Student: How does a nanobody grip a site that combines an exposed strand, oily side chains and scattered charges?

Tutor: It has to satisfy backbone hydrogen bonds, cover nonpolar surface and accommodate the charges together. The structures and outcomes we discuss are all computed, not measured.

Student: The target is the sulfur relay protein TusC/DsrF from Tolumonas: MNQIAFIFRQPPYGNACGREGLDALLATSAYSENLAAFFMDDGVYQLLSHQQPTGILAKDHSAMFRLCALYDIEHLYVSEKALIERNIDPTQLLMPVIVLTADAFYHMLSAYPVKLMF

The starting nanobody, numbered sequentially rather than by an antibody scheme, is: QVQLVESGGGLVQAGDSLRLSCAASGRTFSDYSMGWFRQALGKEREFVAVIRASGGSTYYTDSVKGRFTISRDNAKNTVYLQMNSLKPEDTAVYYCARFSKGILYFPVTEDNVDYWGQGTQVTVSS

Backbone model:
Amino acid sequence: MNQIAFIFRQPPYGNACGREGLDALLATSAYSENLAAFFMDDGVYQLLSHQQPTGILAKDHSAMFRLCALYDIEHLYVSEKALIERNIDPTQLLMPVIVLTADAFYHMLSAYPVKLMF
Amino acid sequence: QVQLVESGGGLVQAGDSLRLSCAASGRTFSDYSMGWFRQALGKEREFVAVIRASGGSTYYTDSVKGRFTISRDNAKNTVYLQMNSLKPEDTAVYYCARFSKGILYFPVTEDNVDYWGQGTQVTVSS
């Protein structure tokens, strides 16, 4: 059966791509258990908490990724390279993640024949 | 088969420093993240510090940030934990750990650990 990778490459702000990817991921989870999210390049910013003021968009966005475990979406893969290049500390992320080295990241991604980019 | 052997534990007074060492057997030491966990009497074993294989990035549990420093010497297959400004709350058995290759889970837990040392006691008196 096909495994589906949701690849996030852009930040959550300045456009709707991150939100569309999150919506598609959650909608697809109702019909498939074979999903994973992959965060690379600026997509790693989608995992950061957005501080004050309380904007529905910013707060709901990162909070929705925290709900992935409740929807049995357990594989949030994050590029180590992207974190290092952006000086992001993974201990500060608000949801469980699996940080992969560059080689491991692309190897894991290769196991998902269906790839959706956001 | 990998063996991890800790040393450098002991009894010290609050405010003192200690340096723990962990010697690893086998080849390919440099390919793996290495770390330290600790277990106080009557408590669960908890994450203390990890140093990545690549780039040498380090991560710490909040209670030790700014006081503890993890480092590694790949030529000697050894990882170190420099513990400064020790507190009675740091009293525990400290375990060396080798993590799964290329993968590090956050939050850092025992589930990511492939091999454990036997532990070394650190006791900090007030």

What happens with the binder mutations p.Arg52Ile, p.Gly102Glu, p.Leu104Arg and p.Phe106Leu?

Tutor: This mutant ranks far worse than the start, with no reliable pose. Originally, Arg52 in CDR2 forms a salt bridge with target Glu80, while CDR3 residues 102, 104 and 106 hydrogen-bond, backbone to backbone, with target Thr101, Val99 and Val97. Isoleucine cannot keep that bridge, and the other changes may disturb the strand pairing.

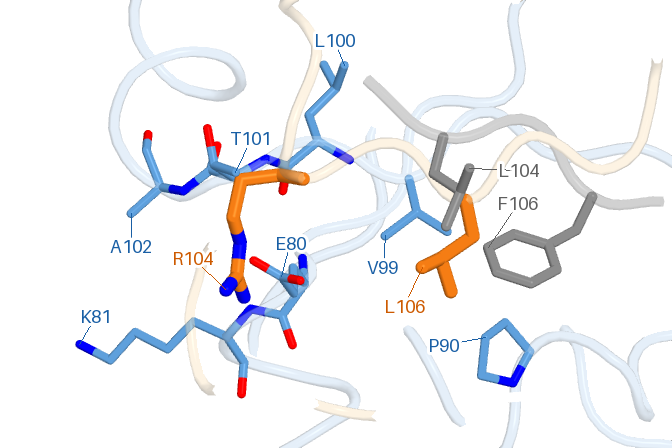
Mutations p.Phe106Leu and p.Leu104Arg on the starting pose near target Pro90, Val99 and Leu100, with old side chains gray, new ones orange and target residues blue. Only one of the repeated predictions is pictured each time, with dashes for its possible hydrogen bonds; some don't hold up in repeat predictions, and the text doesn't count them.

Student: What about p.Ser54Gly, p.Tyr59Asp, p.Leu104Glu and p.Phe106Arg?

Tutor: Far worse, and the binding mode is uncertain. The binder's Tyr59 and Phe106 both rest against target Pro90 and Thr91, a patch that charged replacements probably suit poorly. Ser54 only grazes target Glu80.

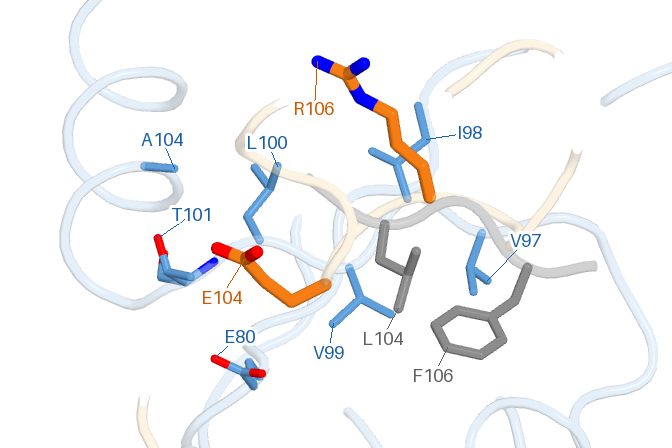
Mutations p.Phe106Arg and p.Leu104Glu on the starting pose, beside target Val97 through Thr101.

Student: And p.Ser54Val, p.Tyr59Asn, p.Gly102Arg and p.Leu104Val?

Tutor: These rank far worse too, without a dependable pose. Asparagine lacks Tyr59's broad ring, and arginine may crowd the bond to target Thr101, but no single cause is isolated.

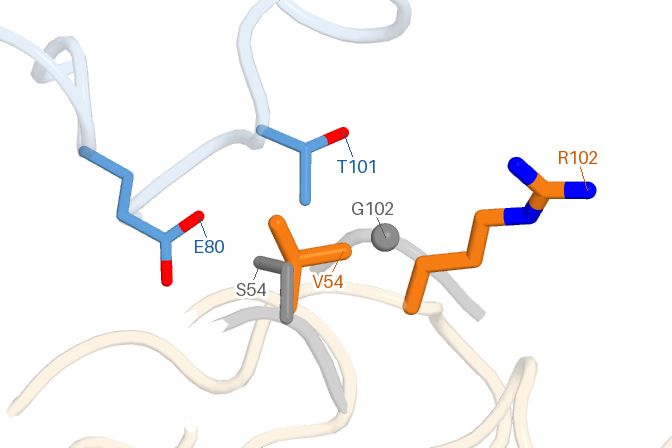
Mutations p.Gly102Arg and p.Ser54Val on the starting pose, near target Glu80 and Thr101.

Student: How do p.Arg52Tyr and p.Gly102Tyr fare?

Tutor: The mutant ranks far worse and cannot be placed confidently. It gives up the charge facing target Glu80 and puts a ring where glycine meets target Thr101. Either could matter.

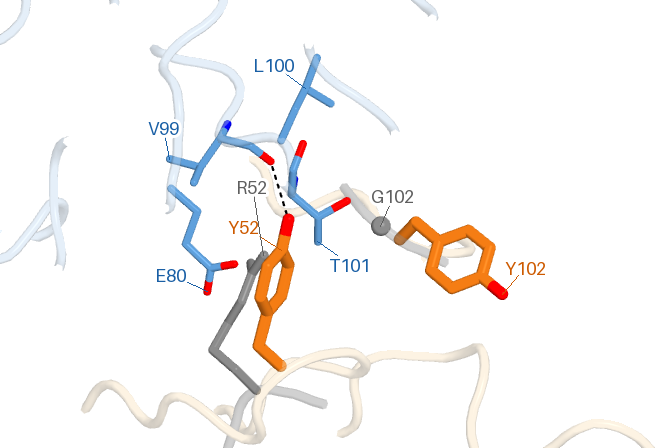
Mutations p.Arg52Tyr and p.Gly102Tyr with target Glu80, Val99 and Thr101.

Student: Suppose we take p.Tyr105Arg and p.Phe106Ser.

Tutor: The ranking is far worse, with no trustworthy pose. Tyr105 originally lies against target Ile98, and Phe106 covers target Pro90, Thr91 and Val99. Serine is probably too small and polar to replace that cover.

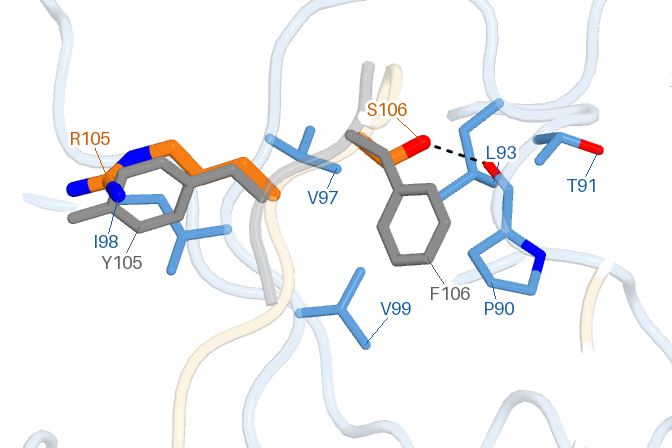
Mutations p.Phe106Ser and p.Tyr105Arg near target Pro90, Ile98 and Val99.

Student: What of p.Arg52Lys and p.Ser54Asn?

Tutor: They rank far worse, leaving the pose unresolved. Lysine keeps a positive charge for target Glu80, so charge alone seems insufficient, though Asn54 could be responsible. The start remains the running best.

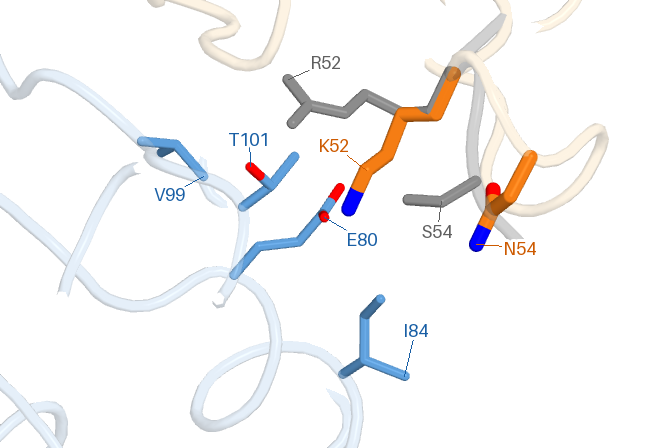
Mutations p.Arg52Lys and p.Ser54Asn on the starting pose, near target Glu80 and Thr101.

Student: And p.Arg52Phe with p.Tyr105Arg?

Tutor: This ranks better and becomes the running best. Phe52 trades the salt bridge for packing against target Glu80 and Val99. Arg105 still lies on target Ile98, plausibly through its aliphatic stem. The binder's Ser57 gains contact with target Ile84, and Tyr59 with target Asp89. Since Arg105 is tolerated here, Ser106 looks the likelier culprit earlier.

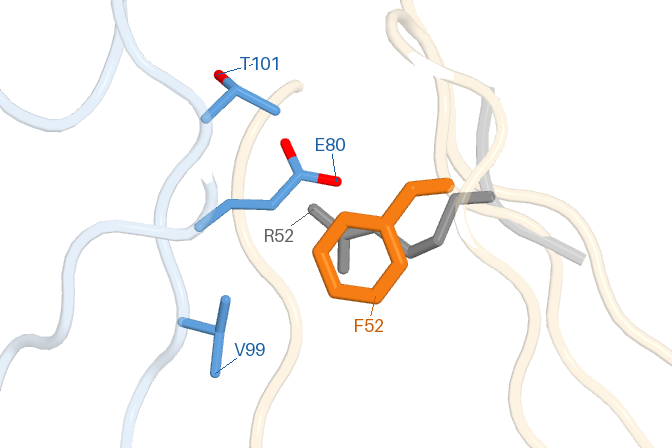
Mutation p.Arg52Phe with target Glu80, Val99 and Thr101.

Student: Building on that, what do p.Gly102Leu and p.Leu104Asp do?

Tutor: They rank far worse, and no convincing pose emerges. Both positions pair with the target strand, at Thr101 and Val99. Bulk at 102 or aspartate's poor strand propensity may upset that pairing.

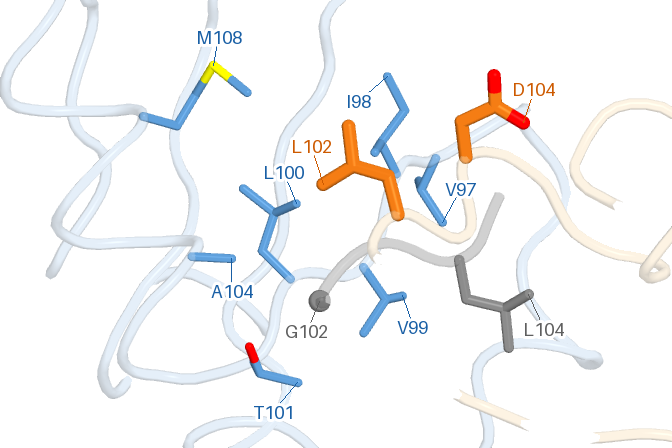
Mutations p.Gly102Leu and p.Leu104Asp on the running best's pose, beside target Val99, Leu100 and Thr101.

Student: How about p.Phe52Met, p.Tyr59Asn, p.Leu104Ile and p.Phe106Asn?

Tutor: Again the mutant ranks far worse, its placement uncertain. Three aromatic rings disappear, which probably strips cover from target Pro90, Thr91 and Val99.

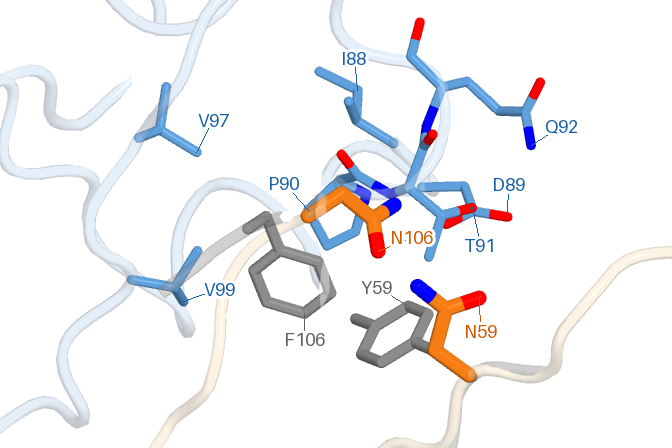
Mutations p.Phe106Asn and p.Tyr59Asn on the running best's pose, around target Pro90 and Thr91.

Student: What follows from p.Gly55Leu, p.Ile103Glu, p.Leu104Ile and p.Glu110Pro?

Tutor: A mutant that ranks better, so all four carry forward into the running best. Leu55 reaches target Glu80 and Lys81, where glycine had no lasting contact. Position 103 shifts from target Leu100 to Ile98, Ile104 keeps the backbone bond to target Val99, and position 110 stays off the interface. The binder's Ser57 now hydrogen-bonds to target Glu80, and framework Phe47 meets target Thr91 as Tyr59 leaves it. The added CDR2 contact may help, but the credit cannot be divided.

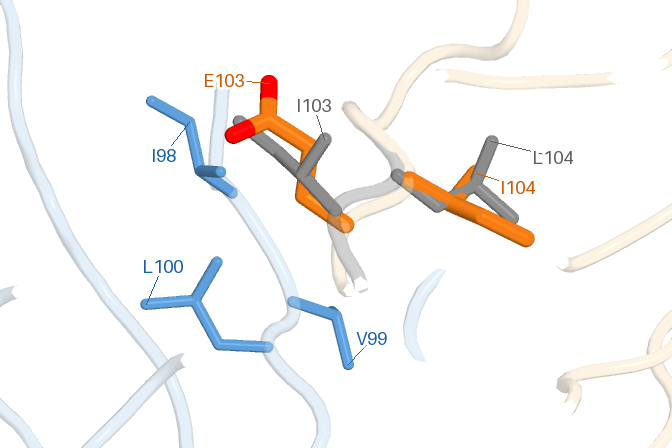
Mutations p.Ile103Glu and p.Leu104Ile beside target Ile98, Val99 and Leu100.

Student: And p.Thr28Asn with p.Asp111Gly?

Tutor: The ranking is essentially unchanged, and neither is kept. These CDR1 and CDR3 positions have no stable target contact before or after.

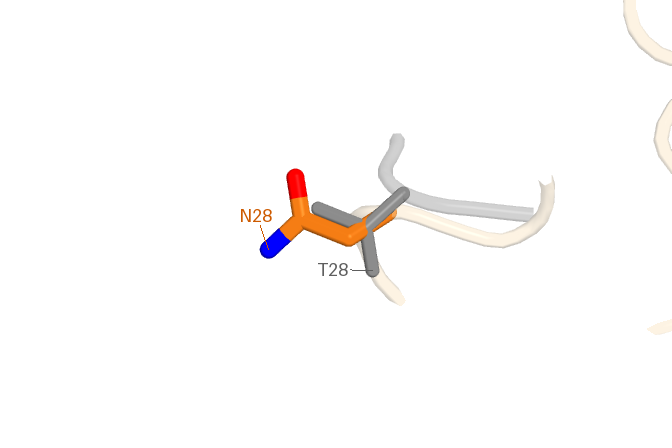
Mutation p.Thr28Asn, with no target residue close enough to draw.

Student: What about p.Ser100Pro and p.Glu103Ile?

Tutor: This ranks about level with the running best, which stands. The binder's position 100 stays out of contact, Ile103 returns to target Leu100, and Phe47 loses target Thr91. Glutamate at 103 therefore seems dispensable.

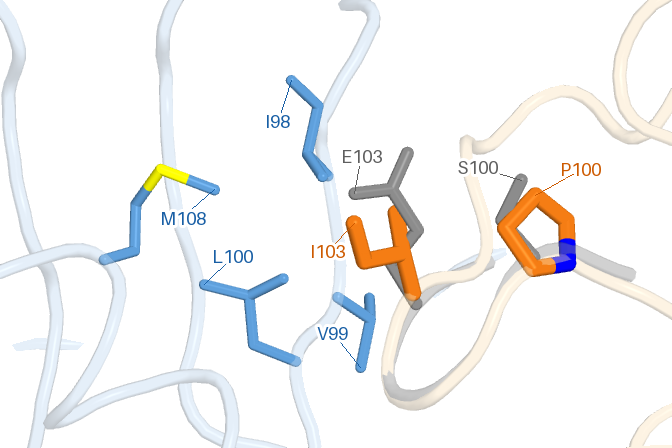
Mutations p.Glu103Ile and p.Ser100Pro near target Ile98 and Leu100.

Student: How do p.Ser57Glu and p.Ile104Pro compare?

Tutor: They rank far worse, with no credible pose. Glutamate would put a negative charge beside target Glu80, where Ser57 hydrogen-bonds, and proline lacks the backbone NH for pairing with target Val99. Either might suffice.

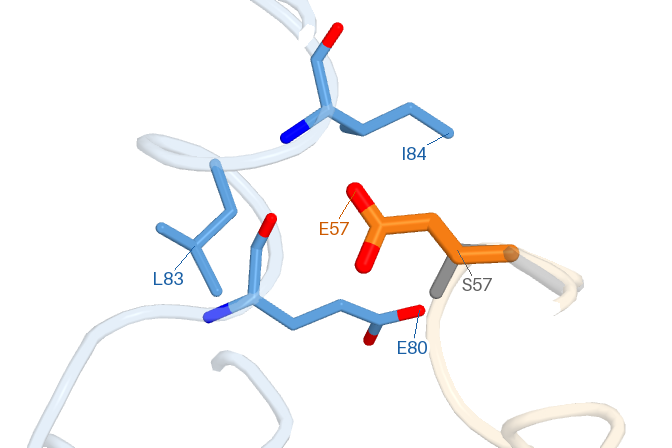
Mutation p.Ser57Glu on the running best's pose, near target Glu80 and Ile84.

Student: And p.Phe52Leu, p.Ser54Gly, p.Tyr59Leu and p.Pro107Phe?

Tutor: That combination ranks far worse and has no settled pose. Leucines may cover less of target Val99 and Pro90 than the rings do. Glycine removes the Ser54 side chain, now against target Thr101, and phenylalanine may fit poorly where Pro107 meets target Pro96.

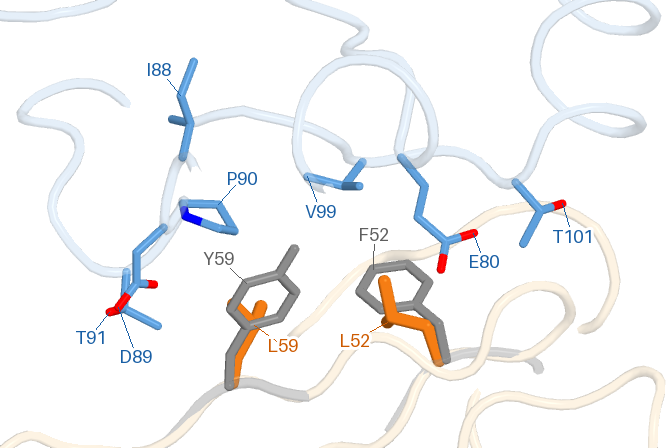
Mutations p.Tyr59Leu and p.Phe52Leu on the running best's pose, near target Glu80, Pro90 and Val99.

Student: What happens with p.Ser33Asn, p.Phe52Arg, p.Gly102Asp and p.Glu103Ile?

Tutor: The mutant ranks worse. Arg52 restores the salt bridge to target Glu80 and bonds to the target Val99 backbone, while Tyr59 and Lys65 gain hydrogen bonds. However, Asp102 touches target Ala104 instead of pairing with Thr101, Leu55 loses its contacts, and Phe47 leaves target Thr91. Ile103 moves to target Leu100, and position 33 stays clear. The losses apparently outweigh the new polar bonds.

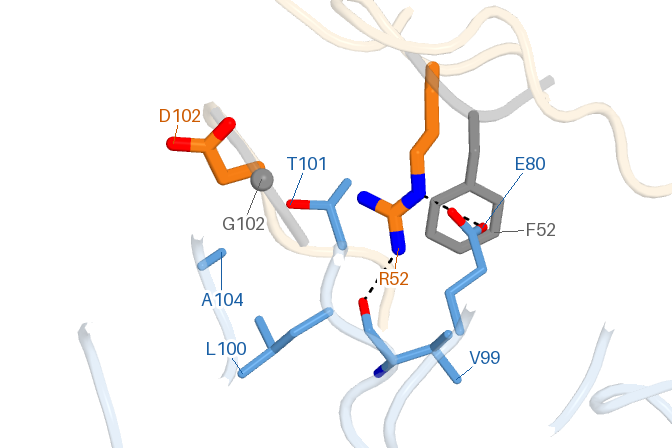
Mutations p.Phe52Arg and p.Gly102Asp with target Glu80, Thr101 and Ala104.

Student: Which design is best overall?

Tutor: The one carrying p.Arg52Phe, p.Gly55Leu, p.Ile103Glu, p.Leu104Ile, p.Tyr105Arg and p.Glu110Pro. It ranks far better than the start, with a confidently predicted interface: QVQLVESGGGLVQAGDSLRLSCAASGRTFSDYSMGWFRQALGKEREFVAVIFASLGSTYYTDSVKGRFTISRDNAKNTVYLQMNSLKPEDTAVYYCARFSKGEIRFPVTPDNVDYWGQGTQVTVSS

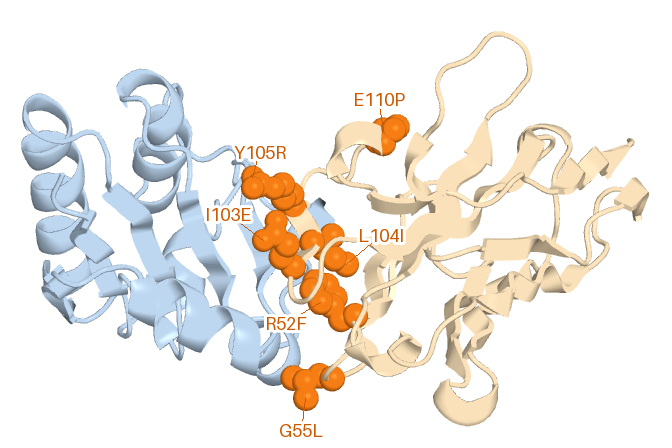
The final complex, with the target pale blue, the binder pale orange and changed side chains as orange spheres.

Student: So what does this target want?

Tutor: The predictions favor a CDR3 that pairs with target Val97, Val99 and Thr101, using Phe106, leucine or isoleucine at 104, and Gly102, with Pro107 against target Pro96. They favor aromatic cover from Phe52, Tyr59 and Phe106 over target Val99 and Pro90. Around target Glu80, they favor Leu55 packing and a small hydrogen-bonding Ser57, with no salt bridge required. At the rim, framework Asp62 and Lys65 meet target Gln92 and Asp89, while binder positions 103 and 105 accept charged or hydrophobic side chains.

Since every mutant combines changes, the cautions are inferences: avoid side chains at 102, proline or charge at 104, acid at 57, and losing the rings at 59 and 106.